# Substitutions in a nanobody modelled against a DUF2188 protein

The starting design was a nanobody (VHH) placed against the strands and loops of a DUF2188 domain-containing protein from Comamonadaceae. Every structure and every verdict on binding here came from computation, not measurement.

Target sequence: MTQPIELTIEEPLPGAFVWRLLETDAQGASPRILRSAYDASENYETALSAGQRALQSEIRQRTSVKSVKANA

Starting nanobody: QVQLVETGGGLVQPGGSLRLSCTASGFAVSKDWMNWVRQAPGKGLEWLSRIRPDEGKKKYADSVKGRFTISRDNAKNTLYLQMNSLQPDDTAVYFCARLALGRDPYSNWSISWGQGTQVTVSS

This is the structural model for those sequences.
Amino acid sequence: MTQPIELTIEEPLPGAFVWRLLETDAQGASPRILRSAYDASENYETALSAGQRALQSEIRQRTSVKSVKANA
Amino acid sequence: QVQLVETGGGLVQPGGSLRLSCTASGFAVSKDWMNWVRQAPGKGLEWLSRIRPDEGKKKYADSVKGRFTISRDNAKNTLYLQMNSLQPDDTAVYFCARLALGRDPYSNWSISWGQGTQVTVSS
């Protein structure tokens, strides 16, 4: 099962950068918002850093999930 | 219902000053990102300035830095743009814009616009 999480940086207005984590299904279709910033950043690099931390946190949570279905 | 109404535009001579006002309803100007944007005849939108929620840190485009000042009056729920040293290149329709970020993980951002006010700088 592949669940890629994509980090995107958007600029709804110039100088307002917002990160979003998008998740696609196993077929790579129909991305949906998994998480989004509650605040905008002043530049791309700041938004990217915040988004990267959010991405790492999401991946860590998923890899720490108990293996309830692992014996199926 | 969210509304933004700009006032204060008009005709001014080069070197002159104007103060634009944007009166908001349906939300508090202190709780969203508030922006000034302009559109010159036949051109695209040009972002000018913004003021952040809460603490109110400000940012300006290089083209207006030092000449324009964004501010807000939270008690009047009004955003302002003080424009000094106006030049013919500043002729445009000026819009205030609210950037509302999501309050939950499913929300996308959204932008609310006023109808704009015309500023004309001409001798």

Residues are numbered sequentially along each chain, not by an antibody scheme. In the nanobody's third binding loop, CDR3, Leu101 lay against target Val18 and Tyr38 through Ala40. Binder Ser107, Asn108 and Trp109 hydrogen-bonded to target Ser36, Arg20 and Glu10, respectively.

The target loop from Pro12 to Pro14 was held by binder Asn35, Leu99, Trp109 and Ile111, together with framework residues Trp47 and Trp113. Trp33 in CDR1 rested on target Ala40. In CDR2, Arg50 and Lys57 formed salt bridges with target Glu42, and Arg52 with target Asp39.

Each candidate was built from, and compared with, the baseline: the best design up to that point.

## Leu101 to Phe and Pro105 to Glu

Changing Leu101 to Phe and Pro105 to Glu in CDR3 gave a candidate that came out ahead in the prediction. Phe101 kept leucine's partners and added target Ala37. Proline had only grazed the target, whereas Glu105 lay against its Trp19, Arg35 and Tyr38, formed a salt bridge with Arg35 and made a backbone-to-backbone hydrogen bond with Ser36.

Nearby, binder Tyr106 and Asn108 gained hydrogen bonds to target Arg35 and Ser36, while Ser107 and Trp109 lost theirs to Ser36 and Glu10. A broader ring and a complementary charge were both plausible contributors. The pair became part of the baseline.

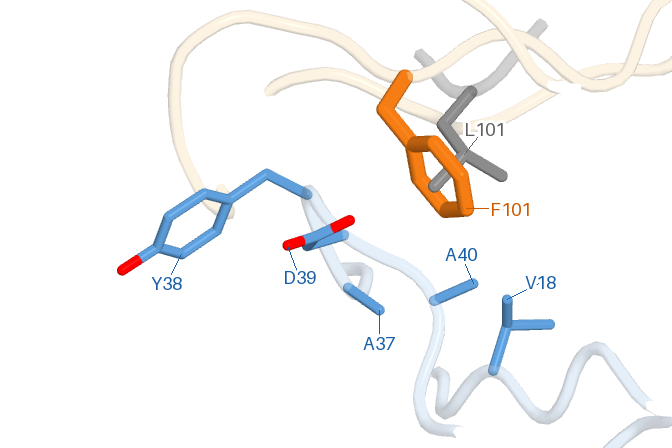
Leu101 to Phe beside target Val18 and Ala37 through Ala40, with the old side chain gray, the new one orange and target residues blue. These views use one predicted model apiece and draw its polar contacts as dashes; the discussion ignores those that don't recur across predictions.

## Asn35 to Glu and Leu99 to Val

The calculation disfavored Asn35 to Glu in CDR1 combined with Leu99 to Val in CDR3. Binder position 35 still touched target Leu13, while position 99 traded target Pro12 for Leu13. Binder Trp109 lost its backbone hydrogen bond to target Arg20, and Glu105 and Tyr106 lost some packing. Either a charge beside the nonpolar loop or the shorter valine may have been responsible.

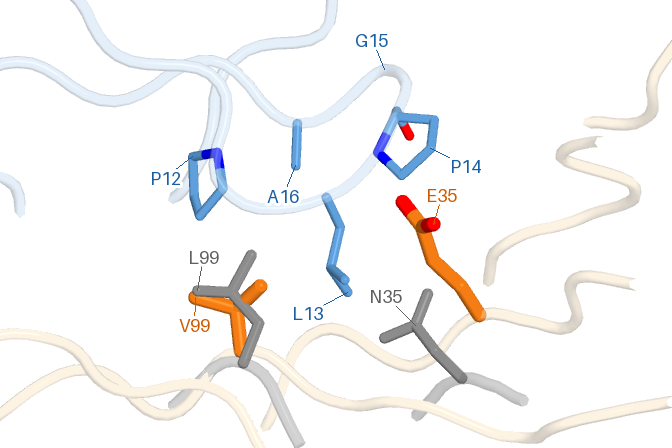
Leu99 to Val and Asn35 to Glu beside target Pro12 through Ala16.

## Phe101 to Leu

Returning Phe101 to Leu put the candidate behind in the prediction. Leucine held target Tyr38 through Ala40 but let go of Val18 and Ala37, and the bond from binder Trp109 to target Arg20 disappeared. Because Glu105 stayed, this reversal isolated a contribution from phenylalanine, probably its fuller coverage of the nonpolar patch.

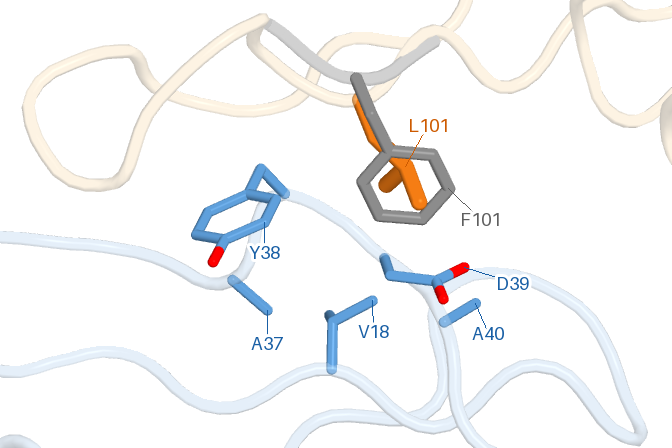
Phe101 to Leu with target Val18 and Ala37 through Ala40.

## Gly102 to Tyr and Ser107 to Asp

Gly102 to Tyr with Ser107 to Asp, both in CDR3, was disfavored by the calculation. Glycine had brushed target Tyr38, and tyrosine found no lasting partner. Asp107 gained a backbone hydrogen bond to target Ser36, and binder Trp33 and Arg52 gained polar contacts with target Asp39. However, binder Glu105 lost its packing against target Trp19 and Arg35 along with its salt bridge, which may have outweighed those gains.

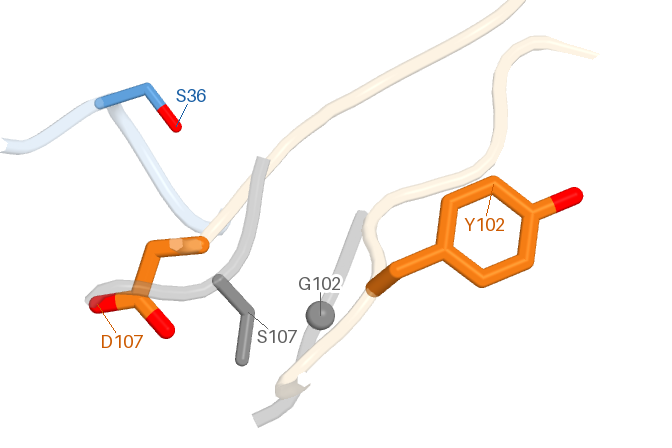
Ser107 to Asp and Gly102 to Tyr, shown with target Ser36.

## Trp33 to Lys and Phe101 to Asn

With Trp33 changed to Lys and Phe101 to Asn, the candidate came out far behind in the prediction. The tryptophan had covered target Ala16 and Ala40, next to the patch under phenylalanine. No reliable arrangement of the complex emerged, so the new contacts could not be read. Replacing both rings with polar side chains probably removed important packing, though the cost could not be divided between them.

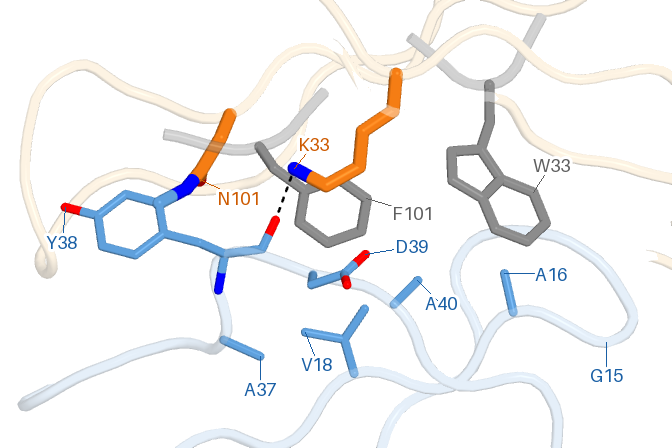
Phe101 to Asn and Trp33 to Lys with target Ala16, Val18 and Ala37 through Ala40.

## Gly102 to Asp and Tyr106 to Arg

The CDR3 pair Gly102 to Asp and Tyr106 to Arg fell behind in the prediction. Tyrosine had packed against and hydrogen-bonded to target Arg35, whereas arginine only skimmed target Arg32 and Ile33. Asp102 made no stable contact. Binder Trp33 gained a hydrogen bond to target Asp39, but Glu105 again left target Trp19 and Arg35. Repulsion between arginines or a reshaped loop could have explained the result.

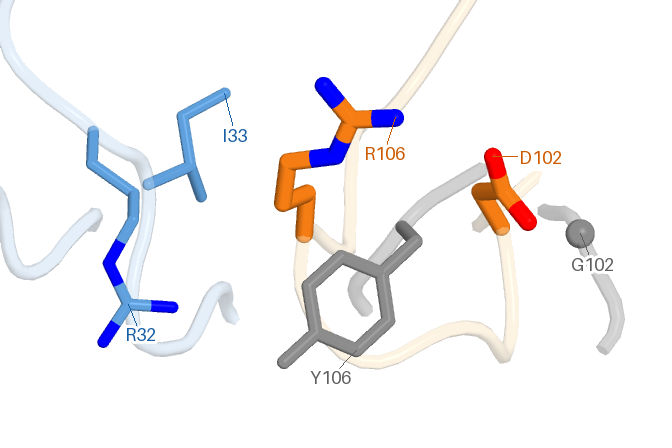
Tyr106 to Arg and Gly102 to Asp near target Arg32 and Ile33, with the old binder superimposed on the new pose.

## Trp109 to Asp

The calculation strongly disfavored Trp109 to Asp. This CDR3 tryptophan had spread across target Glu10, Pro12, Val18, Arg20 and Ala37, with a backbone hydrogen bond to Arg20. The aspartate candidate could not be placed with confidence. A small carboxylate presumably could not replace that broad aromatic surface, even with a target arginine nearby.

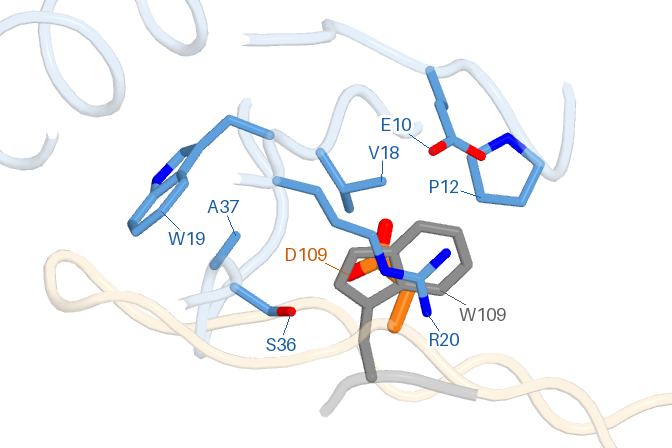
Trp109 to Asp, with the variant superimposed on the earlier pose, among target residues including Glu10, Pro12, Val18 and Arg20.

## Glu105 to Val

Glu105 to Val came out behind in the prediction. Valine preserved the packing against target Trp19, Arg35 and Tyr38 and the backbone bond with Ser36. It could not form the salt bridge to Arg35, and binder Tyr106 lost its hydrogen bond to the same residue, although binder Arg52 gained a bridge to target Asp39. With the packing intact, the comparison suggested that glutamate's charge mattered.

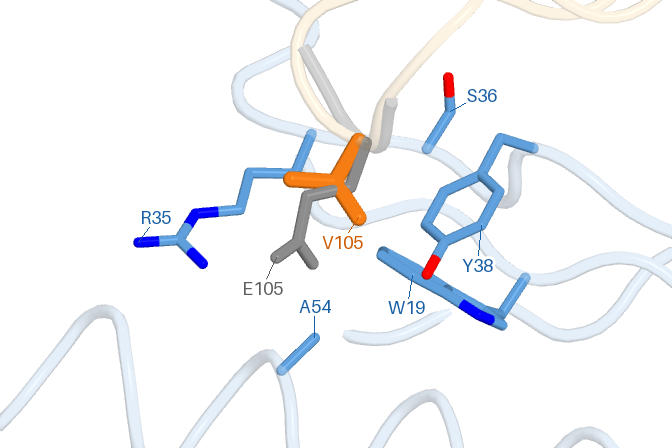
Glu105 to Val with target Trp19, Arg35, Ser36, Tyr38 and Ala54.

## Arg103 to Asp

Arg103 to Asp in CDR3 finished about level with the baseline in the prediction. Both residues merely brushed target Tyr38, which probably explained why reversing the charge mattered so little. The baseline stayed as it was.

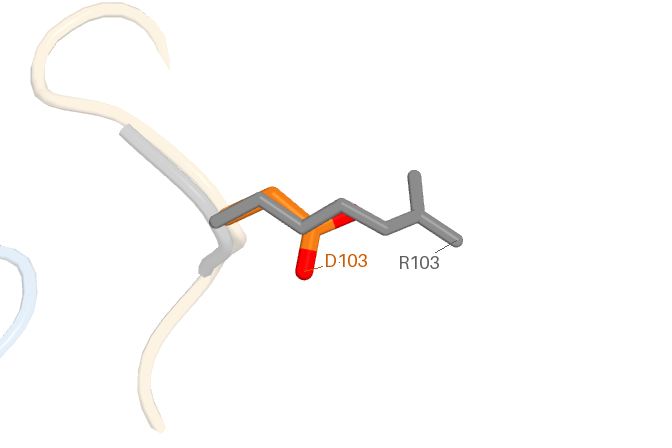
Arg103 to Asp, with no target residue near enough to draw.

## Leu99 to Phe and Arg103 to Tyr

Leu99 to Phe together with Arg103 to Tyr was disfavored by the calculation. Phe99 kept target Pro12 and added Ala16, Val18 and Ala40, while Tyr103 had no persistent contact. Binder Arg52 gained a salt bridge to target Asp39, but Glu105 lost its hold on target Trp19 and Arg35. Extra packing in one part of the loop apparently failed to repay the loss in another.

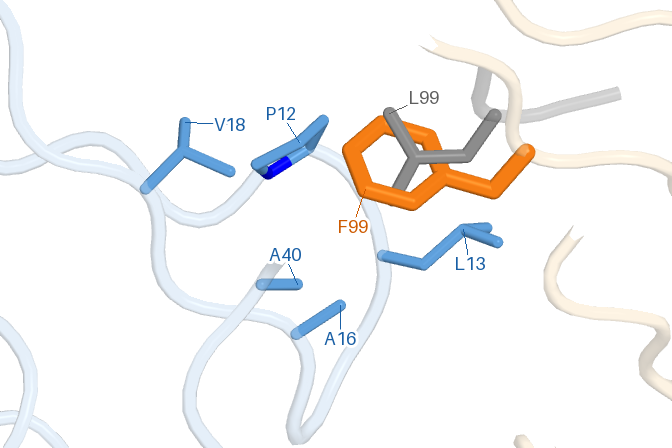
Leu99 to Phe with target Pro12, Leu13, Ala16, Val18 and Ala40.

## Asp104 to Gly and Asn108 to Arg

The prediction placed Asp104 to Gly with Asn108 to Arg behind the baseline. CDR3 position 104 remained at the fringe of the interface. Arg108 still touched target Ile33 but lacked asparagine's hydrogen bond to Ser36. Binder Trp33 and Ser107 gained contacts, while Glu105 parted from target Trp19 and Arg35. A positive charge near target Arg20 and added flexibility from glycine were both possible causes.

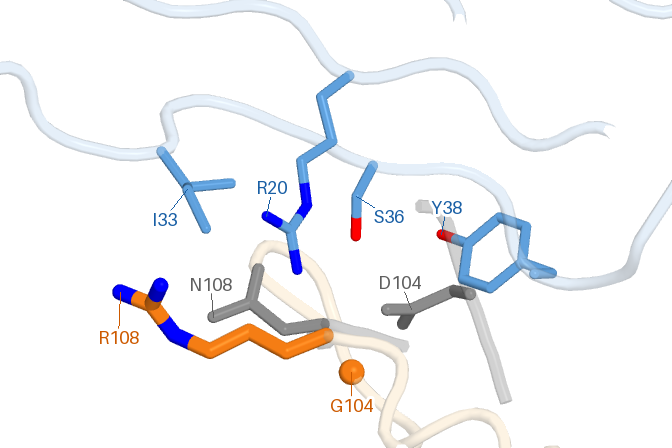
Asn108 to Arg and Asp104 to Gly with target Arg20, Ile33, Ser36 and Tyr38.

## Gly102 to Phe

On its own, Gly102 to Phe was disfavored by the calculation. The ring found no steady partner. Binder Ser107 gained backbone hydrogen bonding to target Ser36, but Glu105 lost its contacts with target Trp19 and Arg35. The same loss had accompanied tyrosine and aspartate at 102, suggesting that glycine allowed a loop shape that positioned Glu105.

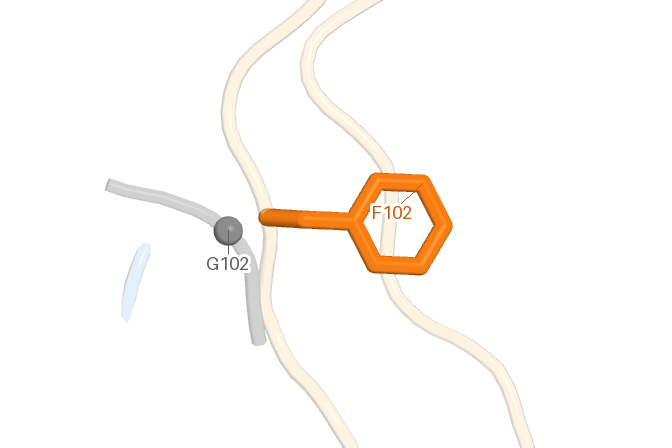
Gly102 to Phe, with no target residue within drawing range.

## Asn35 to Phe

Changing binder Asn35 to Phe left the candidate behind in the prediction. Both side chains touched target Leu13, so the ring added no partner. Binder Arg52 gained packing against target Glu42, but Tyr106 and Trp109 lost hydrogen bonds and Asn108 left target Ile33. As with the earlier glutamate, a larger residue here may have nudged CDR3 out of place.

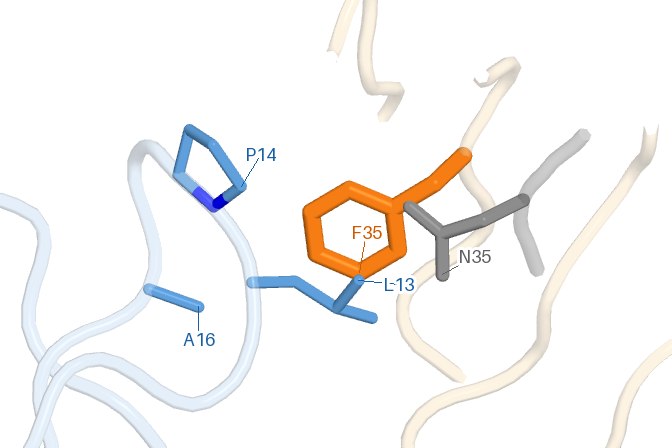
Asn35 to Phe beside target Leu13, Pro14 and Ala16.

## Phe101 to His and Glu105 to Ile

The calculation disfavored the combination of Phe101 to His and Glu105 to Ile. Histidine hydrogen-bonded to target Ser36 and the backbone of Ala37, but its packing shrank to Tyr38. Isoleucine also kept only Tyr38, giving up the salt bridge and backbone bond. Binder Tyr106, Asn108 and Trp109 lost hydrogen bonds too. The new polar contacts seemed a poor exchange for these losses.

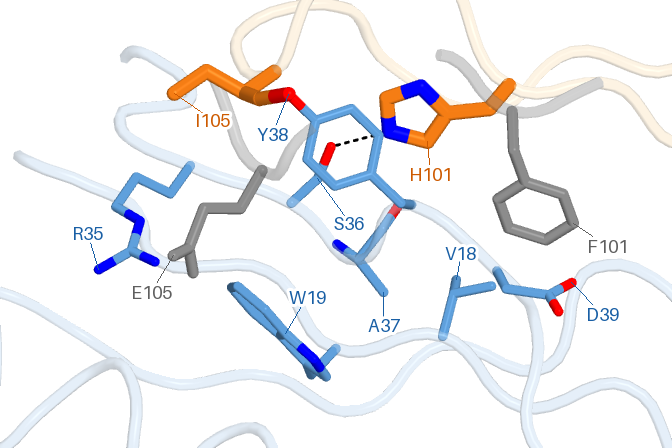
Phe101 to His and Glu105 to Ile with target Val18, Trp19 and Arg35 through Asp39.

## Asn108 to Asp

Asn108 to Asp was favored by the calculation. Aspartate retained the packing against target Ile33 and the hydrogen bond to Ser36, and added a salt bridge with Arg20. Being nearly the same shape as asparagine, it apparently supplied a complementary charge without disturbing its neighbors. Asp108 joined Phe101 and Glu105 in the baseline.

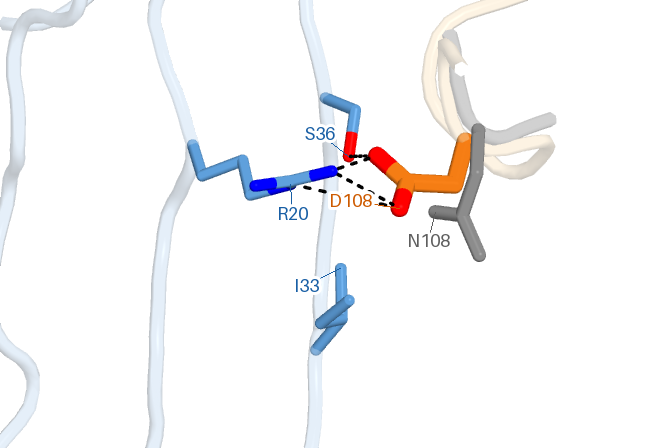
Asn108 to Asp with target Arg20, Ile33 and Ser36.

## Asp108 to Tyr

Asp108 to Tyr came out far behind in the prediction. Tyrosine lay against target Ile33 and Ser36 but made neither the salt bridge nor the hydrogen bond. Binder Trp109 also lost a hydrogen bond to the backbone of target Trp19. The site seemed to suit a compact acid much better than a bulky neutral ring.

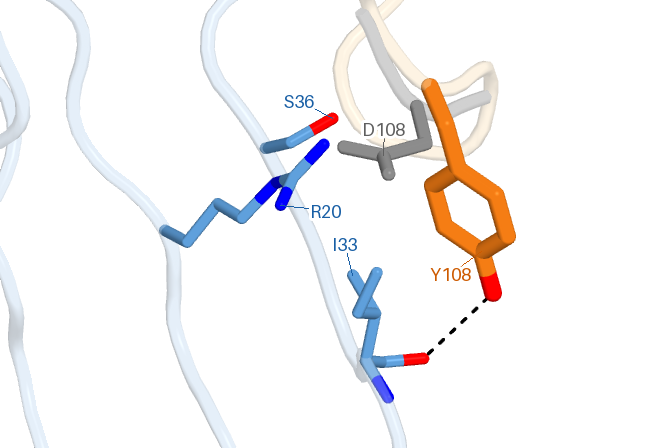
Asp108 to Tyr beside target Arg20, Ile33 and Ser36.

## Gly102 to Leu and Tyr106 to Leu

A candidate carrying Gly102 to Leu and Tyr106 to Leu was disfavored by the calculation. Neither leucine settled against the target, so tyrosine's packing and hydrogen bond with target Arg35 were gone. Binder Glu105 also lost target Trp19 and Arg35, as it had with every replacement of Gly102. The separate cost of removing Tyr106 remained unclear.

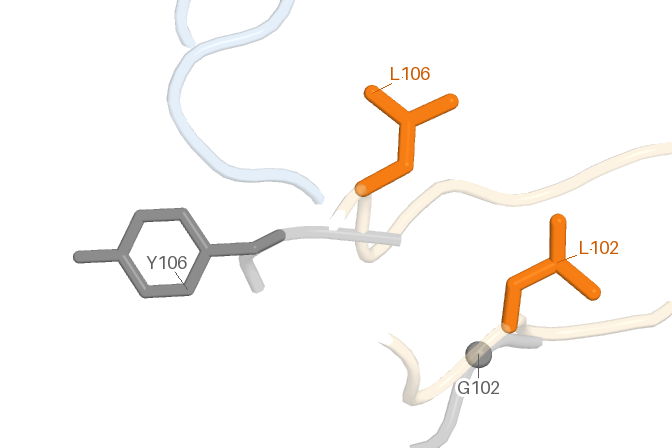
Tyr106 to Leu and Gly102 to Leu, with the old binder superimposed on the new pose and no target residue near enough to draw.

## Lys59 to Tyr and Arg103 to Asp

Lys59 to Tyr in CDR2, paired with Arg103 to Asp, came out ahead in the prediction. Lysine had made no lasting contact, and tyrosine only grazed target Glu42. Position 103 still brushed target Tyr38. These contacts did not explain the gain. Asp103 alone had made little difference on an earlier baseline, but Tyr59 was never tested alone, so both were carried forward without separate credit.

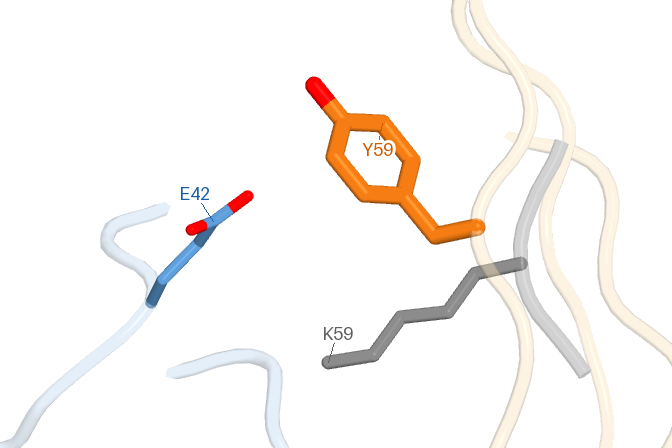
Lys59 to Tyr near target Glu42.

## Asp108 to Glu

Lengthening Asp108 to Glu put the candidate behind in the prediction. Glutamate kept target Ile33 but lost the salt bridge with Arg20 and the hydrogen bond to Ser36, although binder Trp109 gained packing against target Ala37. The charge was unchanged, so the extra methylene probably carried the carboxylate out of position.

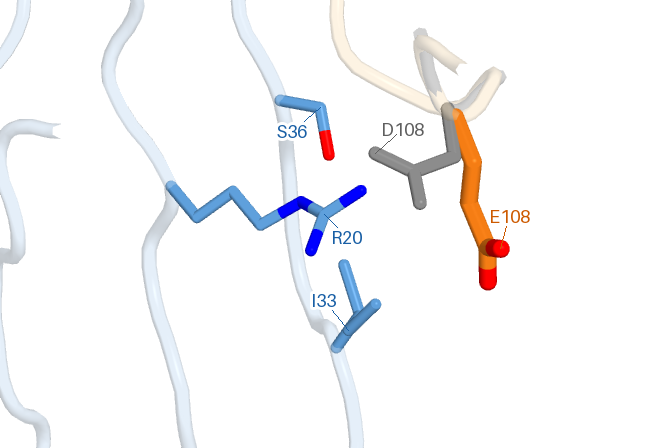
Asp108 to Glu with target Arg20, Ile33 and Ser36.

## The resulting design and what the predictions favor

The best design carried Lys59 to Tyr, Leu101 to Phe, Arg103 to Asp, Pro105 to Glu and Asn108 to Asp. It came out far ahead of the start in the prediction, with moderate confidence in its modelled interface.

Final nanobody: QVQLVETGGGLVQPGGSLRLSCTASGFAVSKDWMNWVRQAPGKGLEWLSRIRPDEGKKYYADSVKGRFTISRDNAKNTLYLQMNSLQPDDTAVYFCARLAFGDDEYSDWSISWGQGTQVTVSS

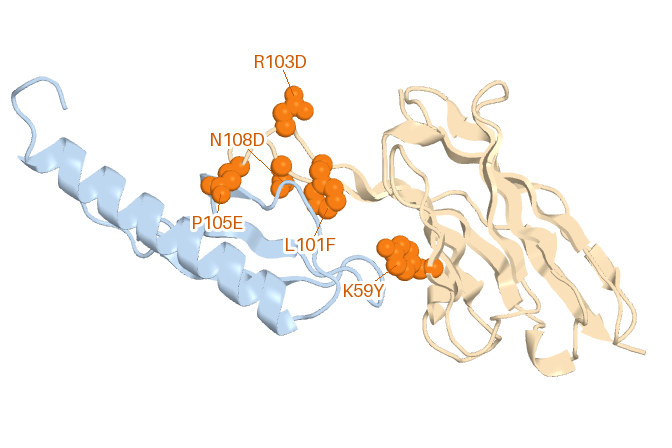
The whole final complex, with the target pale blue, the binder pale orange and side chains that differ from the start as orange spheres.

Against this target, the predictions favored aromatic packing combined with precisely placed acids. Binder Phe101 and Trp109 covered the surface around target Val18, supported by Trp33 on target Ala40 and by Trp47, Ile111 and Trp113 along the target's Pro12 to Pro14 loop. Binder Glu105 paired with target Arg35, with Tyr106 alongside. At position 108, the short aspartate that met target Arg20 was preferred to an amide, a ring or a longer acid.

The predictions argued against shrinking the rings at binder positions 101 and 109, removing the charge at 105 or 108, or enlarging Asn35. They favored keeping Gly102, and neither candidate that replaced Leu99 helped, though each carried another substitution. Above all, they disfavored changes that pulled binder Glu105 away from target Trp19 and Arg35, even when new contacts appeared elsewhere.